User: The target is GldH, a gliding motility lipoprotein from Chitinophagaceae. Where does this 74-residue minibinder sit on it?

Target: MKAYLPLKNYGFIFVAIMGISTWLAACTRLDVFEKNTVIPNNQWSFALQPAVDFVIADTTASYNVFIVLRHTDAYRYNNLWLNVGTQAPGDKTRFNKFELVLGTDATGWQGTGMDDIWEVRKLITNGPVRFNKAGNYRFTLAQIMRENPLPNIMSVGIRVEKAR

Starting binder: QEPSDEELDEFMSEDMDLFIQYLKLIKENGGALPDDLAELLENEENLSEEEKYEYSRDYLKENFQIFQRFQQQQ

Model: Its helices lie across several strands and neighbouring loops, including the target's Phe46, Ala47, Phe95 and Ile144. Every structure and binding verdict here comes from computation rather than experiment. Each mutant is built from and compared with the reference, the best design so far.

User: In the binder, Tyr22 touches target Ala47 and hydrogen-bonds to Gln49, Phe70 grazes Phe46, and Arg57 and Gln65 lack steady partners. What does Y22F+R57F+Q65F+F70L do?

Model: The model rates it more likely to bind, so it becomes the reference. Phe22 trades the hydrogen bond for packing against target Phe46 as well as Ala47. On helix 3, Leu70 meets Phe46, Phe65 covers Ile144, Met145 and Arg146, and Phe57 stays clear. Binder Asp58 loses its salt bridge to Lys92. Burying more nonpolar surface probably helps, though no single swap can be credited.

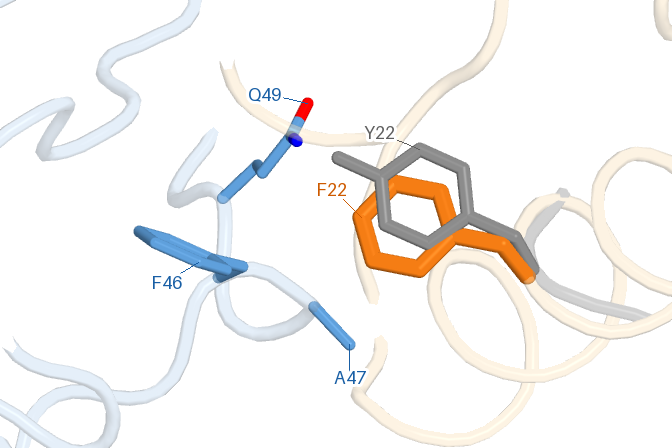
Y22F beside target Phe46, Ala47 and Gln49, with the old side chain gray, the new orange and the target blue. The close-ups each come from a single predicted structure, whose polar contacts are dashed; the text counts only contacts that most of the models share.

User: Ile26 rests on target Ala47 and Gln49, Asn29 on Ala47 and Leu48, and Arg69 on Phe46 and Arg146. How about I26R+N29W+R69D?

Model: Binding is far less likely by the model, which finds no reliable pose. An aspartate might be expected to suit target Arg146, but this combination shows no benefit.

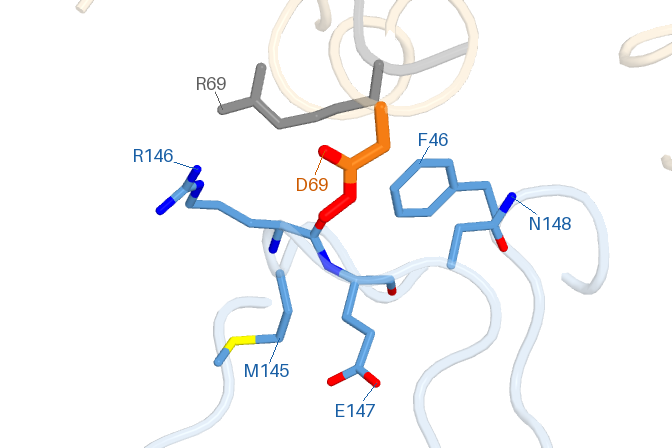
R69D near target Phe46 and Arg146.

User: And D15N+N29Q+L37V? Only Asn29 has steady contacts, hydrogen-bonding to target Ala47's backbone and touching Leu48.

Model: This mutant is more likely to bind in the model and becomes the reference. Gln29 gives up the hydrogen bond and lies against Ala47 and Leu48, while Asn15 and Val37 remain off the interface. The longer side chain may fit that loop better, but the other swaps could act indirectly.

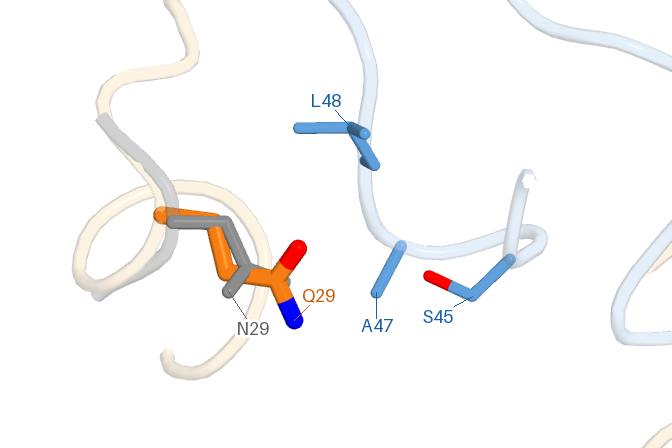
N29Q beside target Ser45, Ala47 and Leu48.

User: F22Y+Q29M+E62W+F65Y changes two residues on the target's Ala47 loop, plus Glu62 on Asn83 and Phe95, and Phe65 on Ile144. What happens?

Model: The predicted chance of binding falls sharply, and the binder's placement is uncertain. Added hydroxyls or the bulky tryptophan may disturb packing.

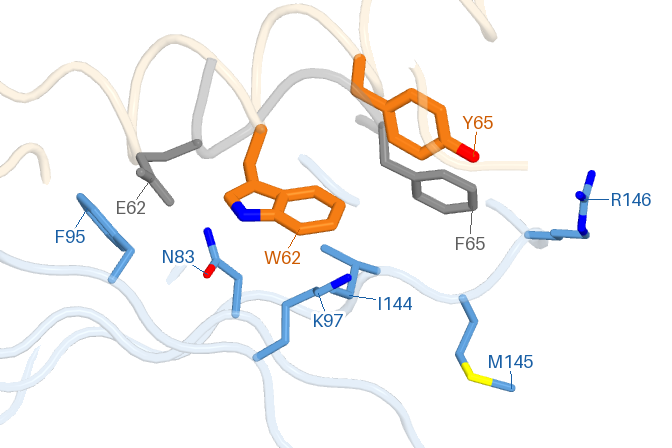
E62W+F65Y near target Asn83, Phe95 and Ile144.

User: What about F22K+L25R+E62F+F65Y, which revisits three of those positions and replaces Leu25, a neighbour of target Ala47?

Model: The model finds it much less likely to bind, with no dependable arrangement. Positive charges plausibly suit the nonpolar patch at target Phe46 and Ala47 poorly.

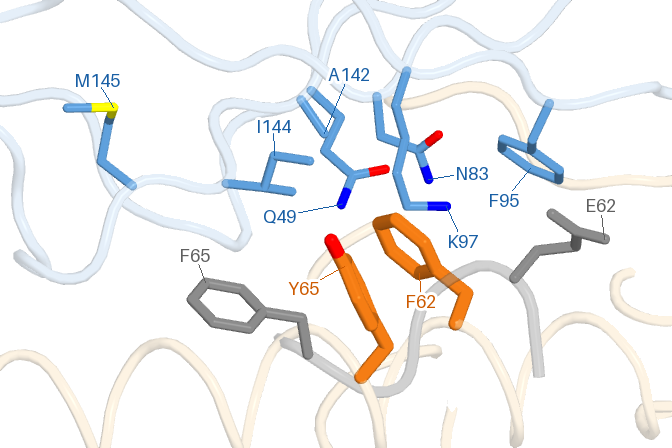
E62F+F65Y laid onto the reference pose, near target Phe95 and Ile144.

User: F22Y+E62D+F65L+R69E alters contacts with target Phe46, Ala47, Phe95, Ile144 and Arg146. How does it fare?

Model: It comes out far less likely to bind, by the model. Tyr22 and Glu69 have no steady partners, Asp62 only brushes target Lys97, and Leu65 scarcely reaches Arg146. Hydrogen bonds to target Gln87 and Asn148 also disappear, suggesting that the whole interface loosens.

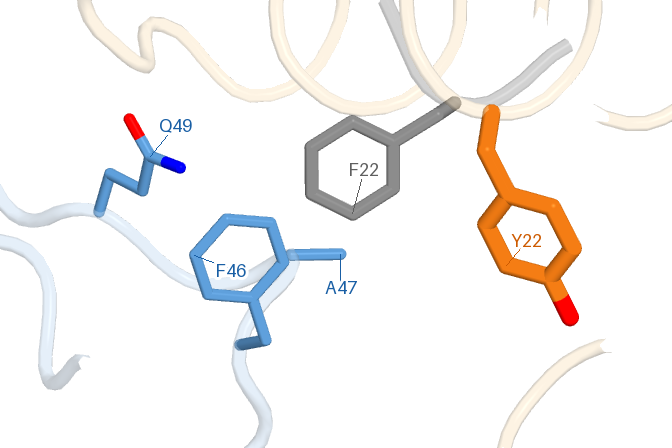
F22Y beside target Phe46, Ala47 and Gln49.

User: Leu25 and Ile26 share target Ala47, Asp35 hydrogen-bonds to Gln87, and Tyr59 leans on Phe95. What comes of L25F+I26L+D35S+Y59F?

Model: Predicted binding becomes much less likely, and no clear pose emerges. Serine may be too short to reach Gln87, or helix 1's reshaped surface may fit badly.

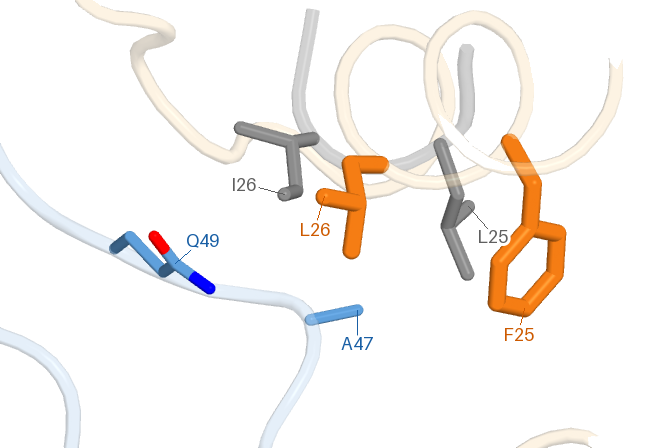
L25F+I26L beside target Ala47 and Gln49.

User: Consider I26Y+Q29N+A32S+F65E. Ala32, in a binder loop, touches target Arg138, while the others meet Ala47, Leu48, Gln49 and Ile144.

Model: By the model, this one is far less likely to bind. Its contacts are unresolved, but glutamate is probably a poor substitute for a ring against target Ile144.

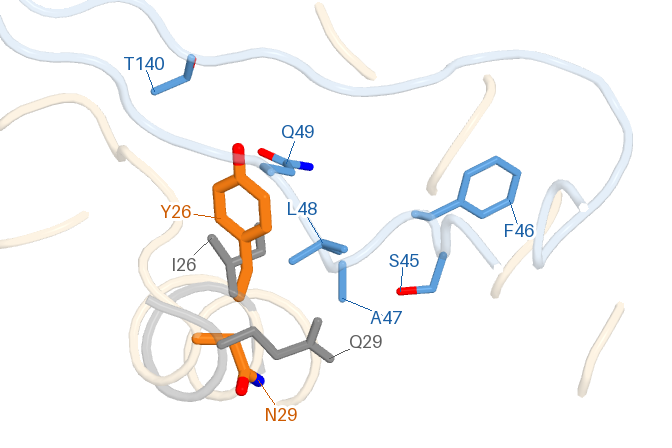
I26Y+Q29N laid onto the reference pose, near target Ala47, Leu48 and Gln49.

User: E44D+F67M+Q68E involves only residues without steady target contacts. Does it matter?

Model: Yes, the computed likelihood of binding drops steeply, leaving no trustworthy pose. The contacts do not explain this.

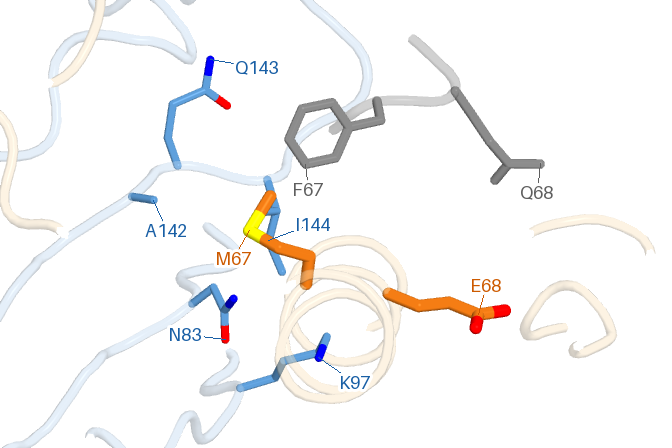
F67M+Q68E overlaid on the reference pose, with target Asn83, Lys97 and Ile144.

User: On helix 3, Asn63 hydrogen-bonds to target Asn83, Phe65 covers Ile144, and Arg69 and Leu70 meet Phe46. What about N63V+F65H+R69M+L70F?

Model: The model judges binding much less likely and cannot place the binder reliably. Valine's side chain cannot hydrogen-bond, which may contribute.

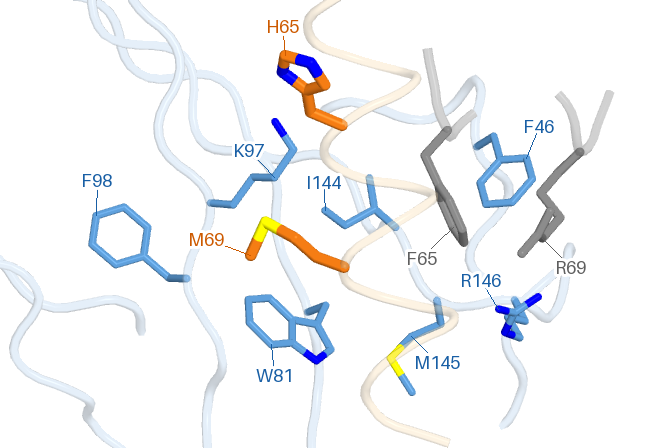
F65H+R69M overlaid on the reference pose, near target Phe46, Ile144 and Arg146.

User: And I26L+A32I+D35I+I66V? Ile66 sits against target Phe46 and Ile144, and the others reach Ala47, Gln49, Arg138 and Gln87.

Model: Its modelled prospects of binding are far lower, with no settled pose. Losing Asp35's polar group and trimming Ile66 could each hurt.

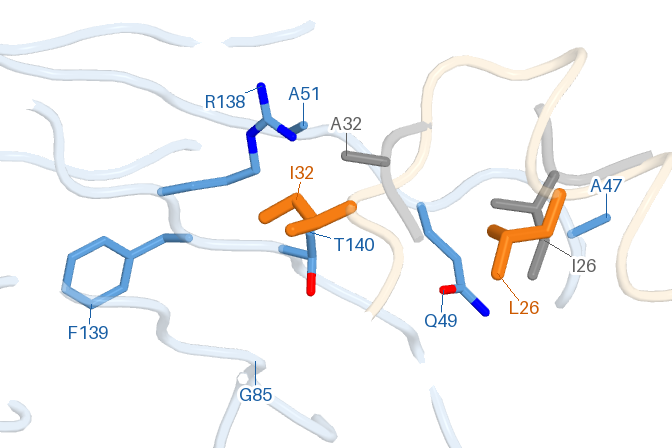
I26L+A32I laid onto the reference pose, near target Ala47, Gln49 and Arg138.

User: Y59I+E62Y+N63F+R69Q replaces helix 3 residues facing target Phe95, Asn83, Phe46 and Arg146. What is the prediction?

Model: It is predicted to be much less likely to bind. The geometry is uncertain, though two new rings might crowd the target's strands.

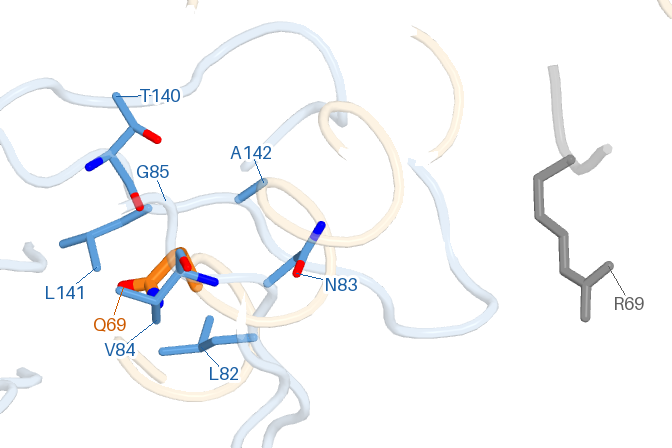
R69Q overlaid on the reference pose, with target Asn83, Thr140 and Ala142.

User: Lys61 has no steady partner, Glu62 meets target Asn83 and Phe95, and Arg69 lies close to the like-charged Arg146. How does K61R+E62D+R69Y do?

Model: Binding looks far less likely to the model, and no firm pose appears. Removing the like charge again fails to pay off in combination, perhaps because Arg69 also supplies packing against target Phe46.

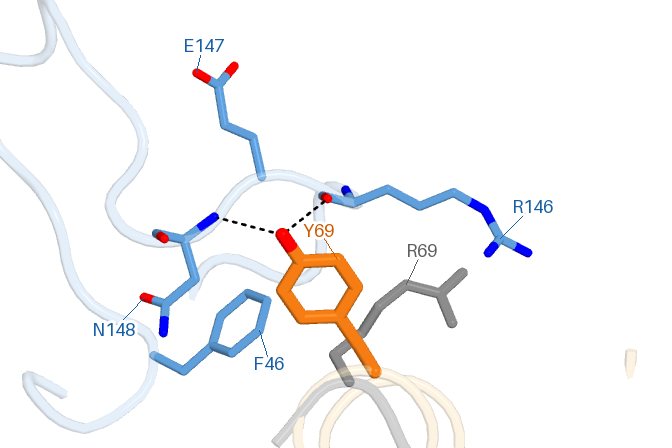
R69Y beside target Phe46, Arg146 and Asn148.

User: What of P34I+E62N+F65Y+Q73S? Pro34 touches target Thr93 and, like Glu62, Phe95; Phe65 covers Ile144; Gln73 hydrogen-bonds to Asn148.

Model: The model puts its chance of binding far below the reference's. Ile34 and Asn62 keep their predecessors' contacts, but Tyr65 and Ser73 hold none steadily. Binder Tyr59 gains a hydrogen bond to Gln49, while Asp35 loses its own to Gln87. The losses seem to outweigh the gain.

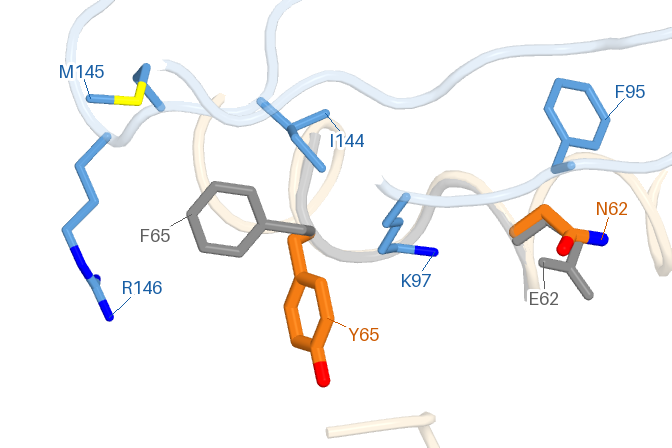
E62N+F65Y near target Phe95, Lys97 and Ile144.

User: F22L+I26Q+A32F changes the residues against target Phe46, Ala47, Gln49 and Arg138. What follows?

Model: This mutant is much less likely to bind, by the model, and lacks a convincing pose. Helix 1 may lose useful nonpolar surface, and Phe32 may be too large for its spot.

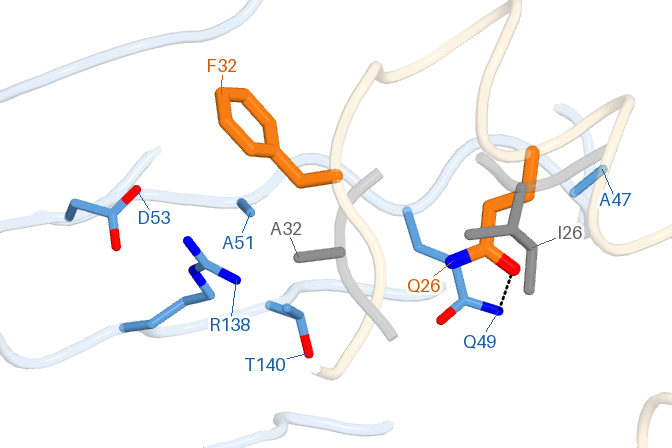
I26Q+A32F near target Ala47, Gln49 and Arg138.

User: How about F22L+I26V+Q29R+Y59A, affecting three contacts with the target's Ala47 loop and one with Phe95?

Model: The predicted odds of binding plunge. No pose is dependable, but smaller side chains at binder positions 22, 26 and 59 could leave gaps.

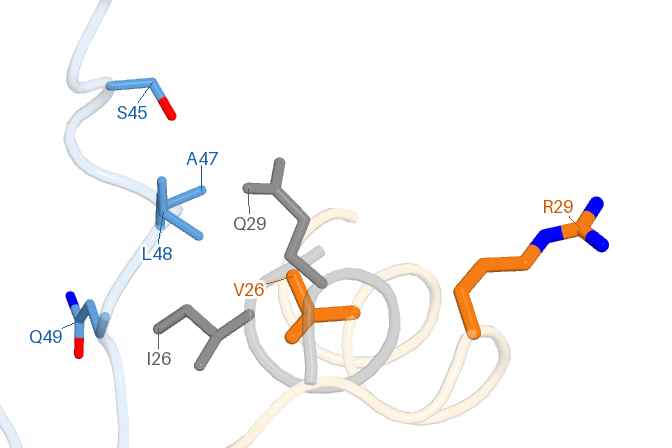
I26V+Q29R laid onto the reference pose, beside target Ala47, Leu48 and Gln49.

User: Asp35 bonds to target Gln87, Glu62 meets Asn83 and Phe95, and Leu70 rests on Phe46. What does D35K+E62D+L70H give?

Model: It gives a design the model considers far less likely to bind. Lys35 loses Gln87 and His70 only skims Phe46 and Asn148, while Asp62 retains both contacts. Binder Arg69 gains hydrogen bonds to the backbone of Ile144 and Met145, and Gln73 adds packing against Asn148, but these apparently cannot compensate.

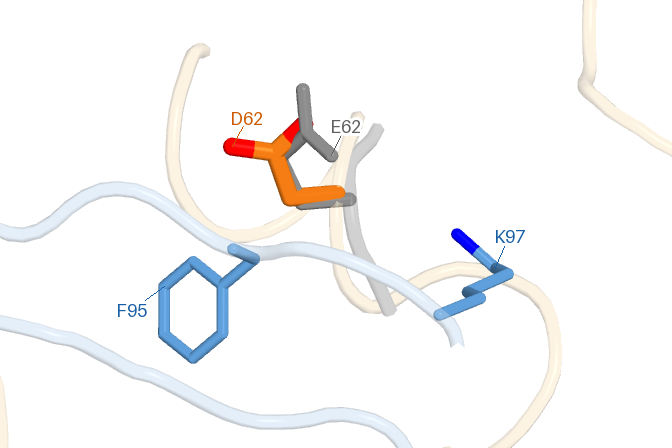
E62D beside target Phe95 and Lys97.

User: Which design is best overall, and what does this target want?

Model: The best carries Y22F+R57F+Q65F+F70L and D15N+N29Q+L37V. By the model, it is far more likely to bind than the starting design, and its interface is predicted with confidence.

Final binder: QEPSDEELDEFMSENMDLFIQFLKLIKEQGGALPDDVAELLENEENLSEEEKYEYSFDYLKENFFIFQRLQQQQ

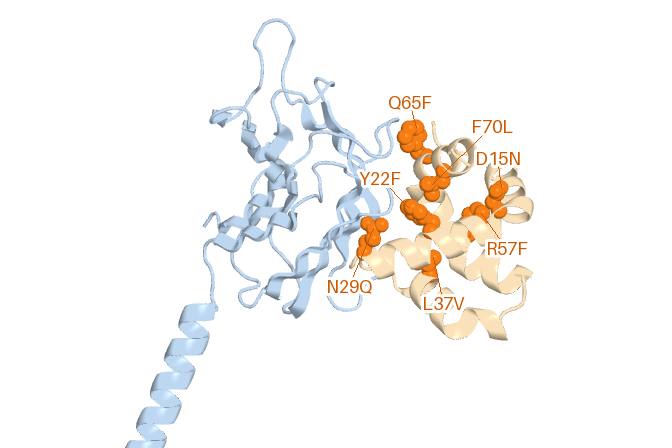
The final complex, with the target pale blue, the binder pale orange and side chains that differ from the start as orange spheres.

The predictions favor nonpolar cover for the target's loops: binder Phe22, Leu25 and Ile26 around Ala47, and Phe65, Ile66 and Leu70 across Ile144 and Phe46. Binder Gln29 extends the packing to Leu48, small Ala32 meets Arg138, and Pro34, Tyr59 and Glu62 surround Phe95. Polar binder residues add hydrogen bonds: Asp35 to target Gln87, Asn63 and Glu62's backbone to Asn83, and Gln73 to Asn148.

They also favor keeping binder Arg69 despite the nearby positive charge, and avoiding charges or hydroxyls at positions 22 and 65, a reshaped Ile26, or the loss of those hydrogen bonds. Because every mutant combines several swaps, these preferences are inferences, and even changes without direct target contacts can sharply lower the predicted chance of binding.